The target is the flagellin biosynthesis protein FlgM from Escherichia coli.

Target sequence: MAYHSPDVTLHYPYLRRMSWAQITAAAEDAEIHHDYARALILWQHAYHAATLTLNKNLAVAKIDFCIKL

Starting nanobody, numbered sequentially along the chain: QVQLVESGGGLVQAGGSLRLSCAASGFTSNFIVMYWYRQAPGKEREWVAAILTLIPITRYADSVKGRFTISRDNAKNTVYLQMNSLKPEDTAVYYCNVLVLINPDNTPRYWGQGTQVTVSA

This is the structural model for those sequences.
């Protein structure tokens, strides 16, 4: 199915409704399974879900870890 | 199916500039990250730059920070690498790479065929 940039949540409707806690748990699970592509999607979405600067910074740090893998 | 075509390579004097382009074709793609890599003769391919598609984040290898800028044109599915202050050690074949989201279980990478950049002293 075609995906329309830049809104990845259109292809993952459950992502639109997930909390920070739910998204980050899924992202960490992806990392544990070495699925860094899926982790990158989830951490970008976590960045958008974050309201606190601390959480936005965490998402960026996770992106930096995954982006080269 | 995504096809990537790099262009803009060539011969340039040290201190000069070049702008590389990577055009994605096929159908509208769900790109997660768009990358530039390079490979000099006899060396392993190395990462140069990355641009995320969902948030405004770019990242660079230390060897190119401050000299190279990655950008994209969302309307044309094209990624660019602006290379300034070029050095002979930047001589390499430059490759575009994209990480694509087809669905949660299918996130393939695609590589272009590369464009030669040669920086003479």

All structures and binding outcomes here are computed from modelled interfaces, not measured.

Does the Y35W replacement in the binder tend to improve or spoil binding?

Prediction: It tends to improve it. In CDR1, Y35 rests against target I67 and hydrogen-bonds to its backbone. Tryptophan keeps both interactions and also reaches target L40, so the larger ring probably covers more nonpolar surface. In CDR3, P104 gains a backbone hydrogen bond to target R38, and T107 meets target I41. This variant becomes the baseline.

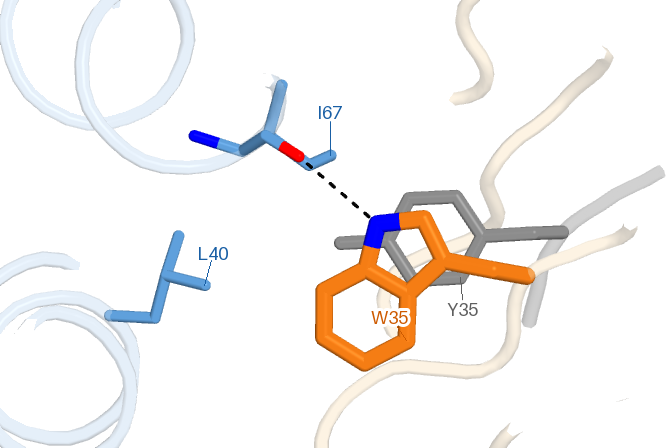
Y35W with target L40 and I67, showing the old side chain in gray, the new one in orange and target residues in blue. Each close-up shows one of several predicted models, with close polar atoms joined by dashes; the text follows the consensus of the predictions, so the two can differ.

Is binding preserved, improved or reduced following R59N?

Prediction: Reduced. R59 in CDR2 forms a salt bridge with target D64. The shorter, neutral asparagine still hydrogen-bonds to D64, but that is probably a poor substitute for pairing opposite charges. The baseline keeps R59.

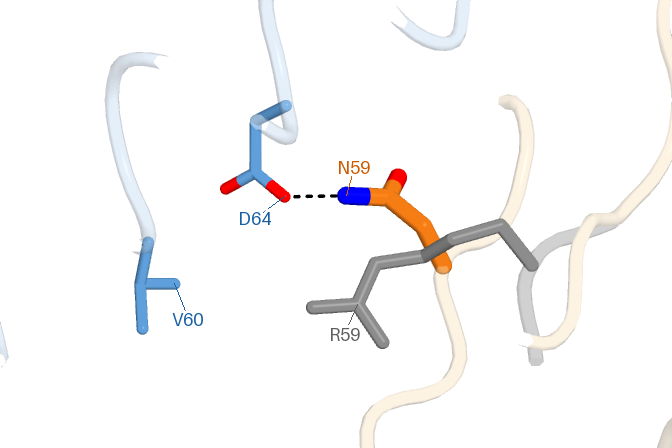
R59N with target V60 and D64.

If you tried N30Q, L52F and R59Y together, what would you anticipate?

Prediction: A large decline. In the baseline, CDR1's N30 only grazes target H11, while in CDR2, L52 nestles against target Q44, I63 and I67 and R59 pairs with target D64. The variant cannot be placed reliably, so its contacts are unknown. Crowding at 52 and loss of charge at 59 are plausible causes. None of these replacements is kept.

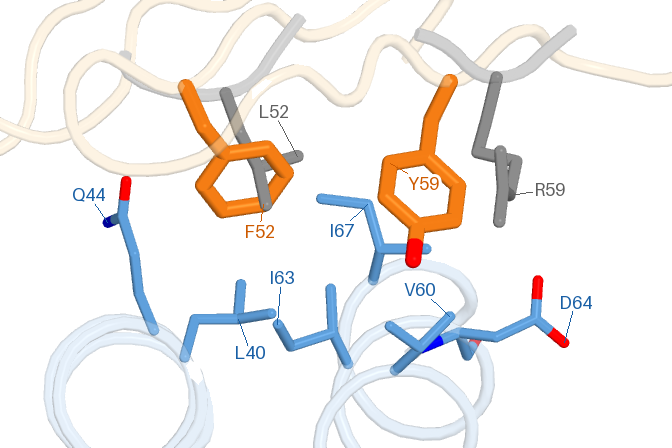
L52F and R59Y with target L40, Q44, V60, I63, D64 and I67.

Is binding lower or higher after P108G?

Prediction: Higher. Neither residue at this CDR3 position holds a steady contact, but glycine's flexibility may let the loop settle differently. Binder L101 moves from target I41 to L10, and P104 trades its hydrogen bond with target R38 for a backbone pairing with L10. Binder L54 also gains contact with target H45, while T107 leaves target I41. G108 joins W35 in the baseline.

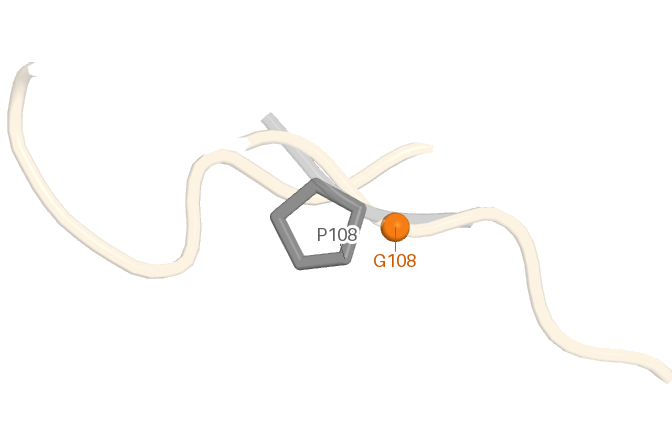
P108G, with no target residue close enough to be drawn.

Pick the word for binding with W35Y, L101S and G108P: stronger or weaker?

Prediction: Weaker. This variant undoes both accepted replacements and puts a small polar residue at 101 in CDR3. The binder shifts: Y35 lacks tryptophan's contact with target L40, and S101 only brushes target I41, whereas leucine lay against target L10. Binder P104 also loses its pairing with L10. Serine's own effect cannot be separated from the reversions, and the baseline stands.

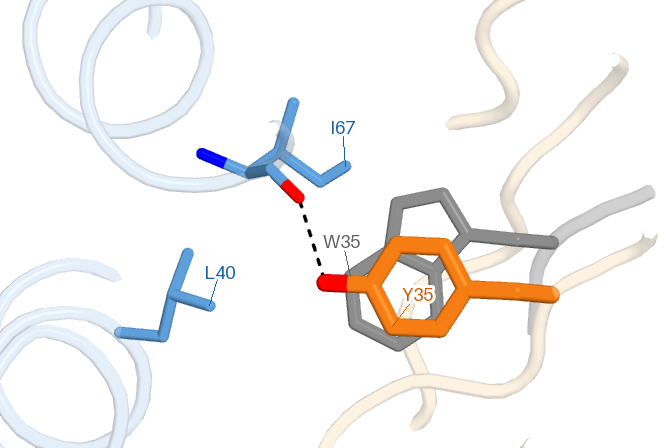
W35Y with target L40 and I67.

Do D105P, T107S and R109S together tend to improve or spoil binding?

Prediction: They tend to spoil it. All lie in CDR3. P105 rests on target D7, where aspartate made only glancing contacts with target T9 and R38. However, S107 loses threonine's contact with target A37, perhaps for want of a methyl group, and S109 loses a faint touch on target L69. Binder L101 and P104 also let go of target L10. The baseline is unchanged.

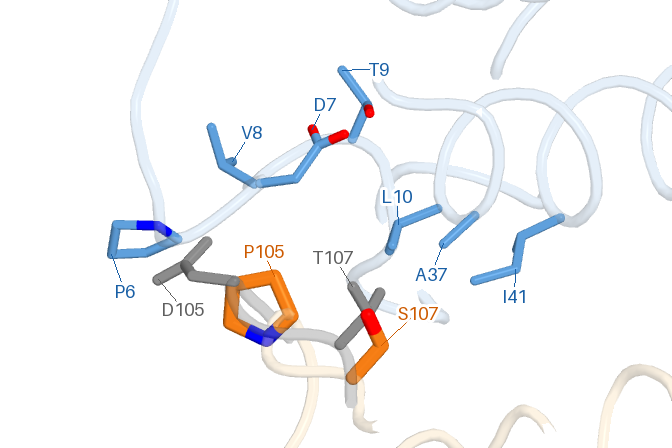
D105P and T107S with target D7, T9, L10 and A37.

Is binding preserved, improved or reduced following I57L?

Prediction: Preserved. I57 in CDR2 lies against target V60, while leucine only skims target I63. The side chains are equally large and nonpolar, and the V60 contact seems to contribute little. The baseline retains I57.

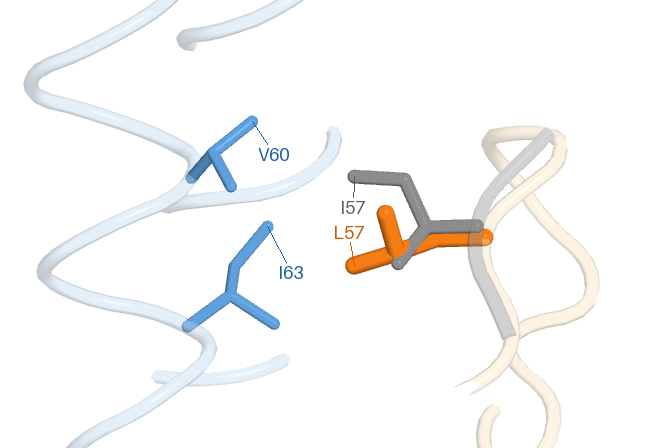
I57L with target V60 and I63.

What would you anticipate from combining F31P, I32Y and L101K?

Prediction: An improvement. In CDR1, position 31 has no steady contact before or after. Y32 keeps isoleucine's contact with target I41 and its backbone hydrogen bond to target Q44, and adds packing and a hydrogen bond with target D7. In CDR3, K101 lies against D7 instead of target L10, and its positive charge may suit that acidic neighbor.

The binder shifts, with L99 exchanging target L40 for Y3 and I41, and T107 pairing with the backbone of target S5. Closer engagement of the target's N-terminal segment may explain the gain, though no single replacement can be credited. All three enter the baseline.

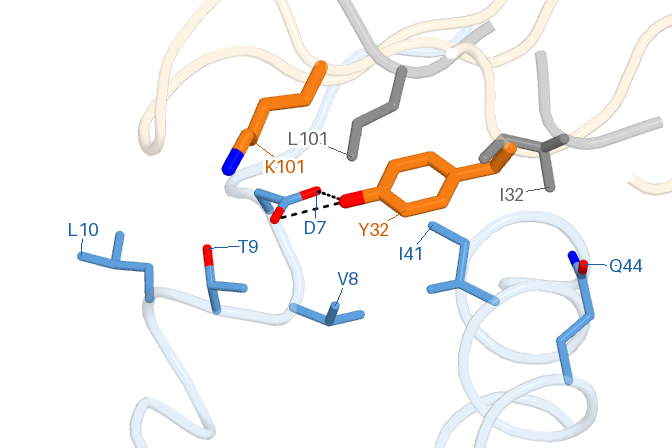
I32Y and L101K with target D7, L10, I41 and Q44.

Is binding lower or higher after I55R?

Prediction: Much lower. I55 in CDR2 fits against target Q44, Y47 and H48, and arginine retains only Y47. Nearby, binder L54 loses its backbone hydrogen bond to H48 and I57 leaves target V60. A long, charged side chain seems ill suited to this stretch of helix. I55 stays.

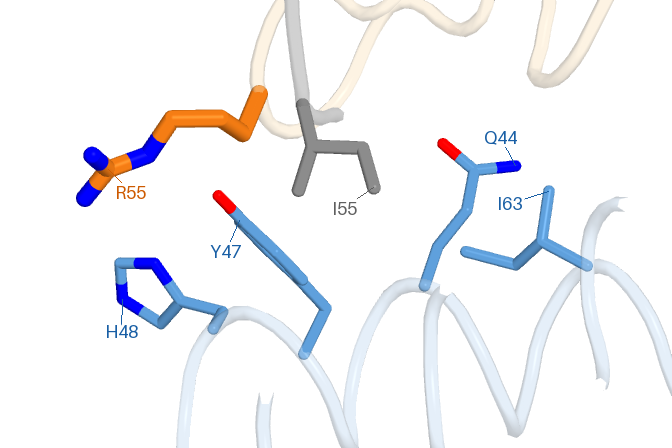
I55R with target Q44, Y47, H48 and I63.

Is the variant with Y32L, G108L and Y110H a stronger or weaker binder?

Prediction: Much weaker. L32 keeps target I41 but loses tyrosine's hydrogen bonds with target D7 and Q44. In CDR3, H110 gives up Y110's contact with target H4, and L108 has no steady partner. The binder shifts, and T107 loses its hydrogen bonds to target S5 and D7. A looser hold on the N-terminal segment is the likely cost, and the baseline stands.

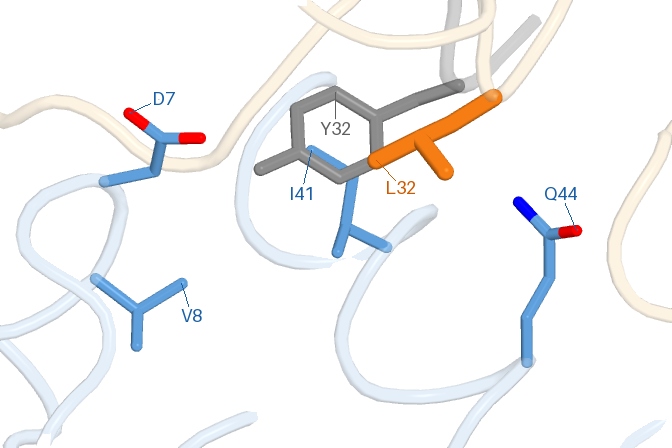
Y32L with target D7, V8, I41 and Q44.

Does V100L tend to improve or spoil binding?

Prediction: It tends to spoil it. Neither side chain at this CDR3 position steadily touches the target. Yet its neighbors L99 and K101 lose target Y3 and D7, respectively, and Y32 loses its hydrogen bond to D7. Valine may help set the loop's shape, so the effect appears indirect. V100 stays.

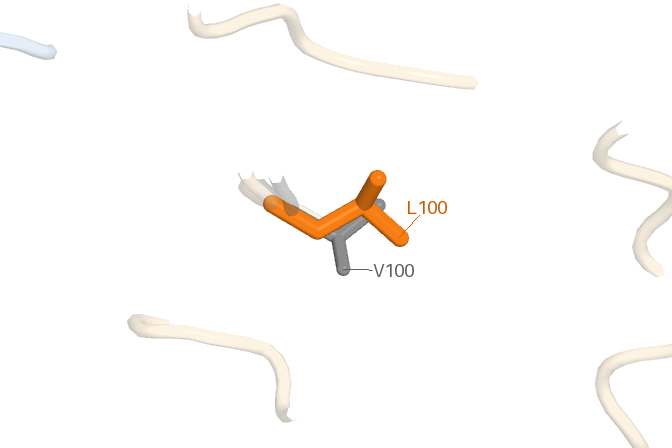
V100L, with no target residue close enough to be drawn.

Is binding preserved, improved or reduced following T107G?

Prediction: Reduced. T107 in CDR3 pairs with the backbone of target S5, and both hydrogen-bonds to and rests on target D7. Glycine makes only fleeting contacts. The binder shifts, Y32 loses its hydrogen bond to D7, and K101 leaves that residue. Threonine's hydroxyl and branched shape probably steady this arrangement, and the baseline keeps it.

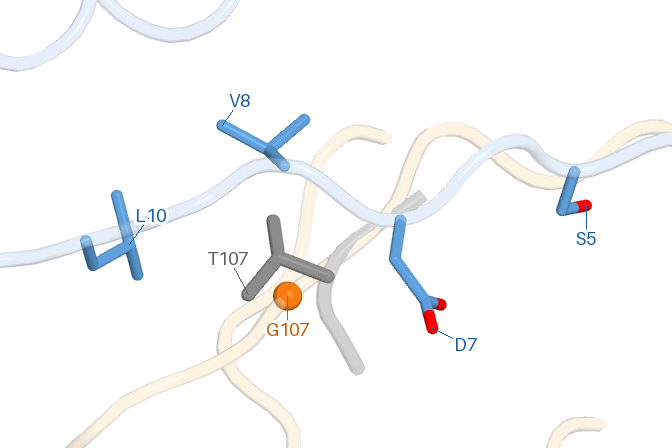
T107G with target S5, D7, V8 and L10.

If you tried W35Y, L52G and I55V together, what would you anticipate?

Prediction: A large decline. Y35 touches target I67 but loses tryptophan's hydrogen bond there and its contact with target L40. G52 has no side chain to fill leucine's place among target Q44, I63 and I67. V55 keeps Q44 and Y47 on the target but trades H48 for I63, and the binder shifts. Shrinking these side chains together probably leaves the interface underpacked. None is carried forward.

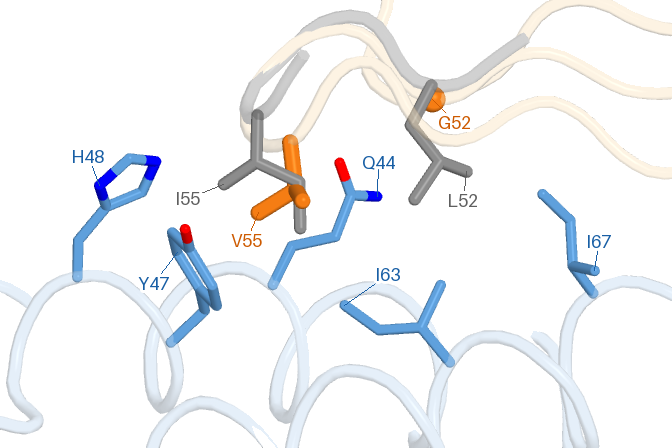
I55V and L52G with target Q44, Y47, H48, I63 and I67.

Is binding lower or higher after L99F?

Prediction: Much lower. L99 in CDR3 contacts target Y3, A37 and I41, bridging the N-terminal strand and a helix. Phenylalanine keeps A37 and I41 but loses Y3. The rigid ring may fit less well, although this modest change in contacts does not fully explain so large a drop. L99 stays.

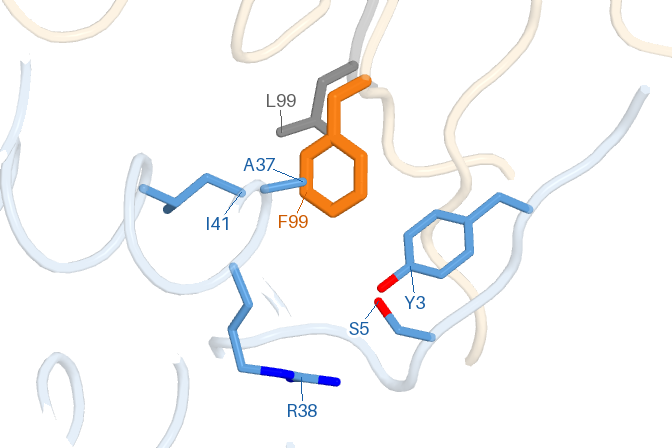
L99F with target Y3, A37 and I41.

Pick the word for binding with Y32Q, R59K and G108S: stronger or weaker?

Prediction: Weaker, by a wide margin. K59 preserves the salt bridge with target D64, but Q32 retains only target I41, losing D7 and Q44. S108 lacks glycine's light touch on target Y3 and H4, and binder T107 and R109 lose their backbone pairings with target S5 and Y3. The contacts point toward positions 32 and 108, without isolating either. The baseline stands.

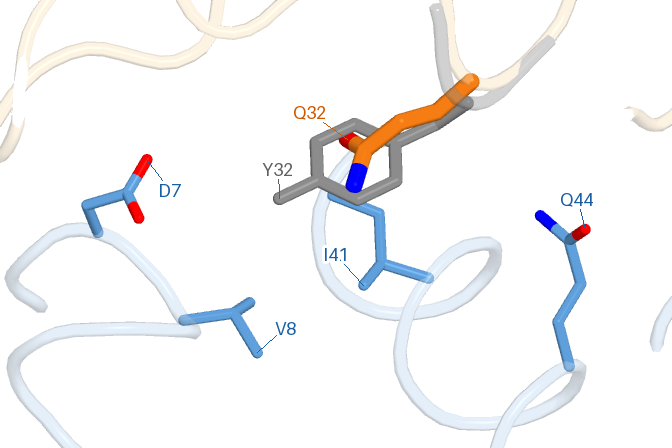
Y32Q with target D7, V8, I41 and Q44.

Do Y32F, L54D and D105W together tend to improve or spoil binding?

Prediction: They tend to spoil it. F32 lacks tyrosine's hydroxyl and contacts only target I41. In CDR2, D54 keeps the backbone hydrogen bond to target H48 but loses the one to Q44, along with leucine's packing on Q44 and H45. In CDR3, W105 gains contact with target V8, apparently too little to compensate. The baseline is unchanged.

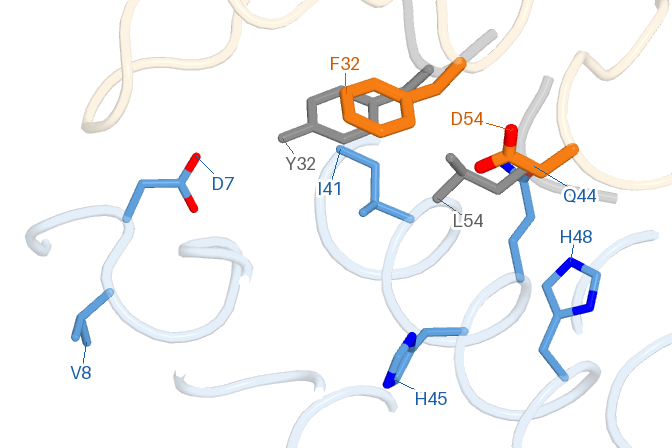
L54D and Y32F with target D7, I41, Q44, H45 and H48.

Is binding preserved, improved or reduced following L99E?

Prediction: Greatly reduced. Glutamate keeps target I41 but loses Y3 and A37, and the binder shifts. Binder Y32 loses its hydrogen bond to target D7, and T107 its pairing with target S5. A charge is probably costly in this largely nonpolar spot. Taken with L99F, this suggests that both leucine's shape and its hydrophobicity matter, and it stays.

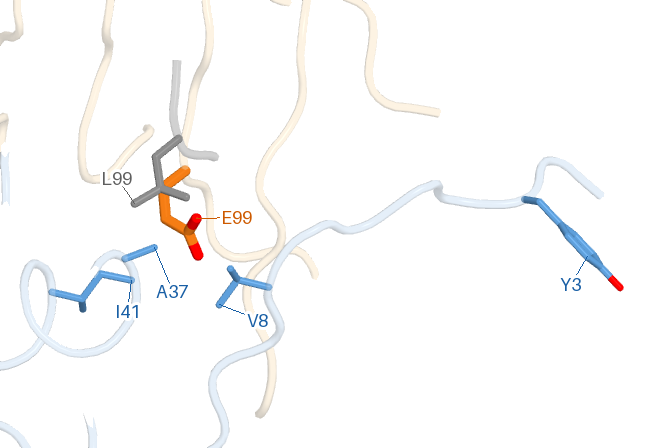
L99E with target Y3, V8, A37 and I41.

If you tried I57L on the current baseline, what would you anticipate?

Prediction: Essentially no change. Leucine only grazes target V60, where isoleucine sits more firmly. As before, this CDR2 position seems to tolerate either side chain, and I57 is retained.

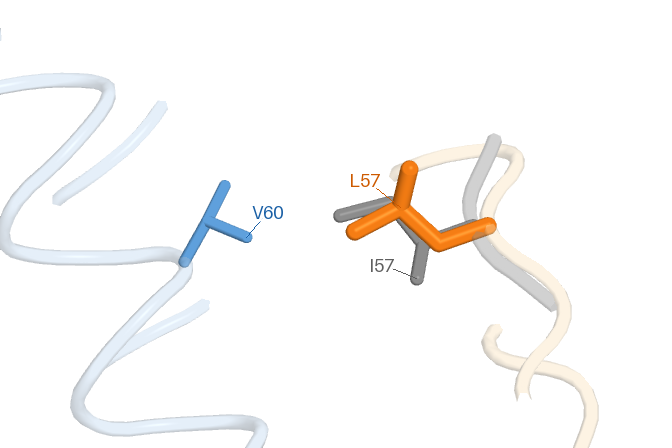
I57L with target V60.

The best design overall carries F31P, I32Y, Y35W, L101K and P108G. It has a confidently modelled interface and is predicted to bind far better than the starting nanobody.

Final sequence: QVQLVESGGGLVQAGGSLRLSCAASGFTSNPYVMWWYRQAPGKEREWVAAILTLIPITRYADSVKGRFTISRDNAKNTVYLQMNSLKPEDTAVYYCNVLVKINPDNTGRYWGQGTQVTVSA

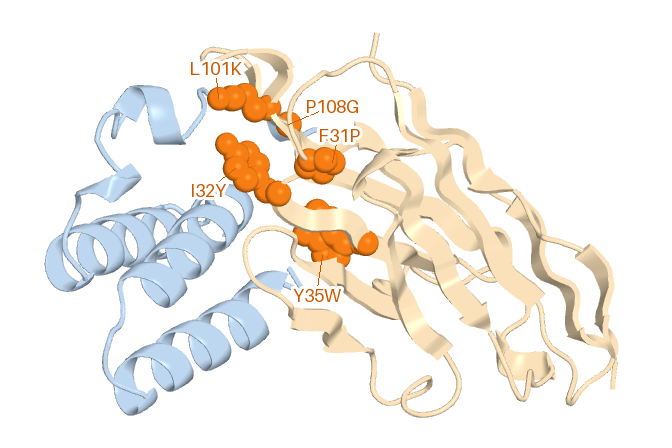
The final complex, with the target in pale blue, the binder in pale orange and side chains that differ from the start as orange spheres.

The predictions favor a binder that covers the target's helices while holding its N-terminal segment. On the helices, they favor tryptophan at binder position 35 for target L40 and I67, and a positive charge at 59 for target D64. Aliphatic side chains at binder positions 52, 54 and 55 line target Q44, H45, Y47, H48, I63 and I67, with the clearest evidence for isoleucine at 55. Position 57 accepts isoleucine or leucine.

For the N-terminal segment, they favor leucine at binder position 99, linking target Y3 to A37 and I41, and threonine at 107, hydrogen-bonding to target S5 and D7. Binder Y32 and K101 also converge on D7, though their support comes only from combined replacements. Binder R109 pairs with the backbone of target Y3, and Y110 rests on target H4. Binder V100 and G108 appear to help by shaping CDR3.

The predictions argue against arginine at binder position 55, an acidic or aromatic residue at 99, losing the charge at 59 and removing the side chain at 107. They also call for care with loop residues that hardly touch the target, since replacing them can disturb the contacts around them.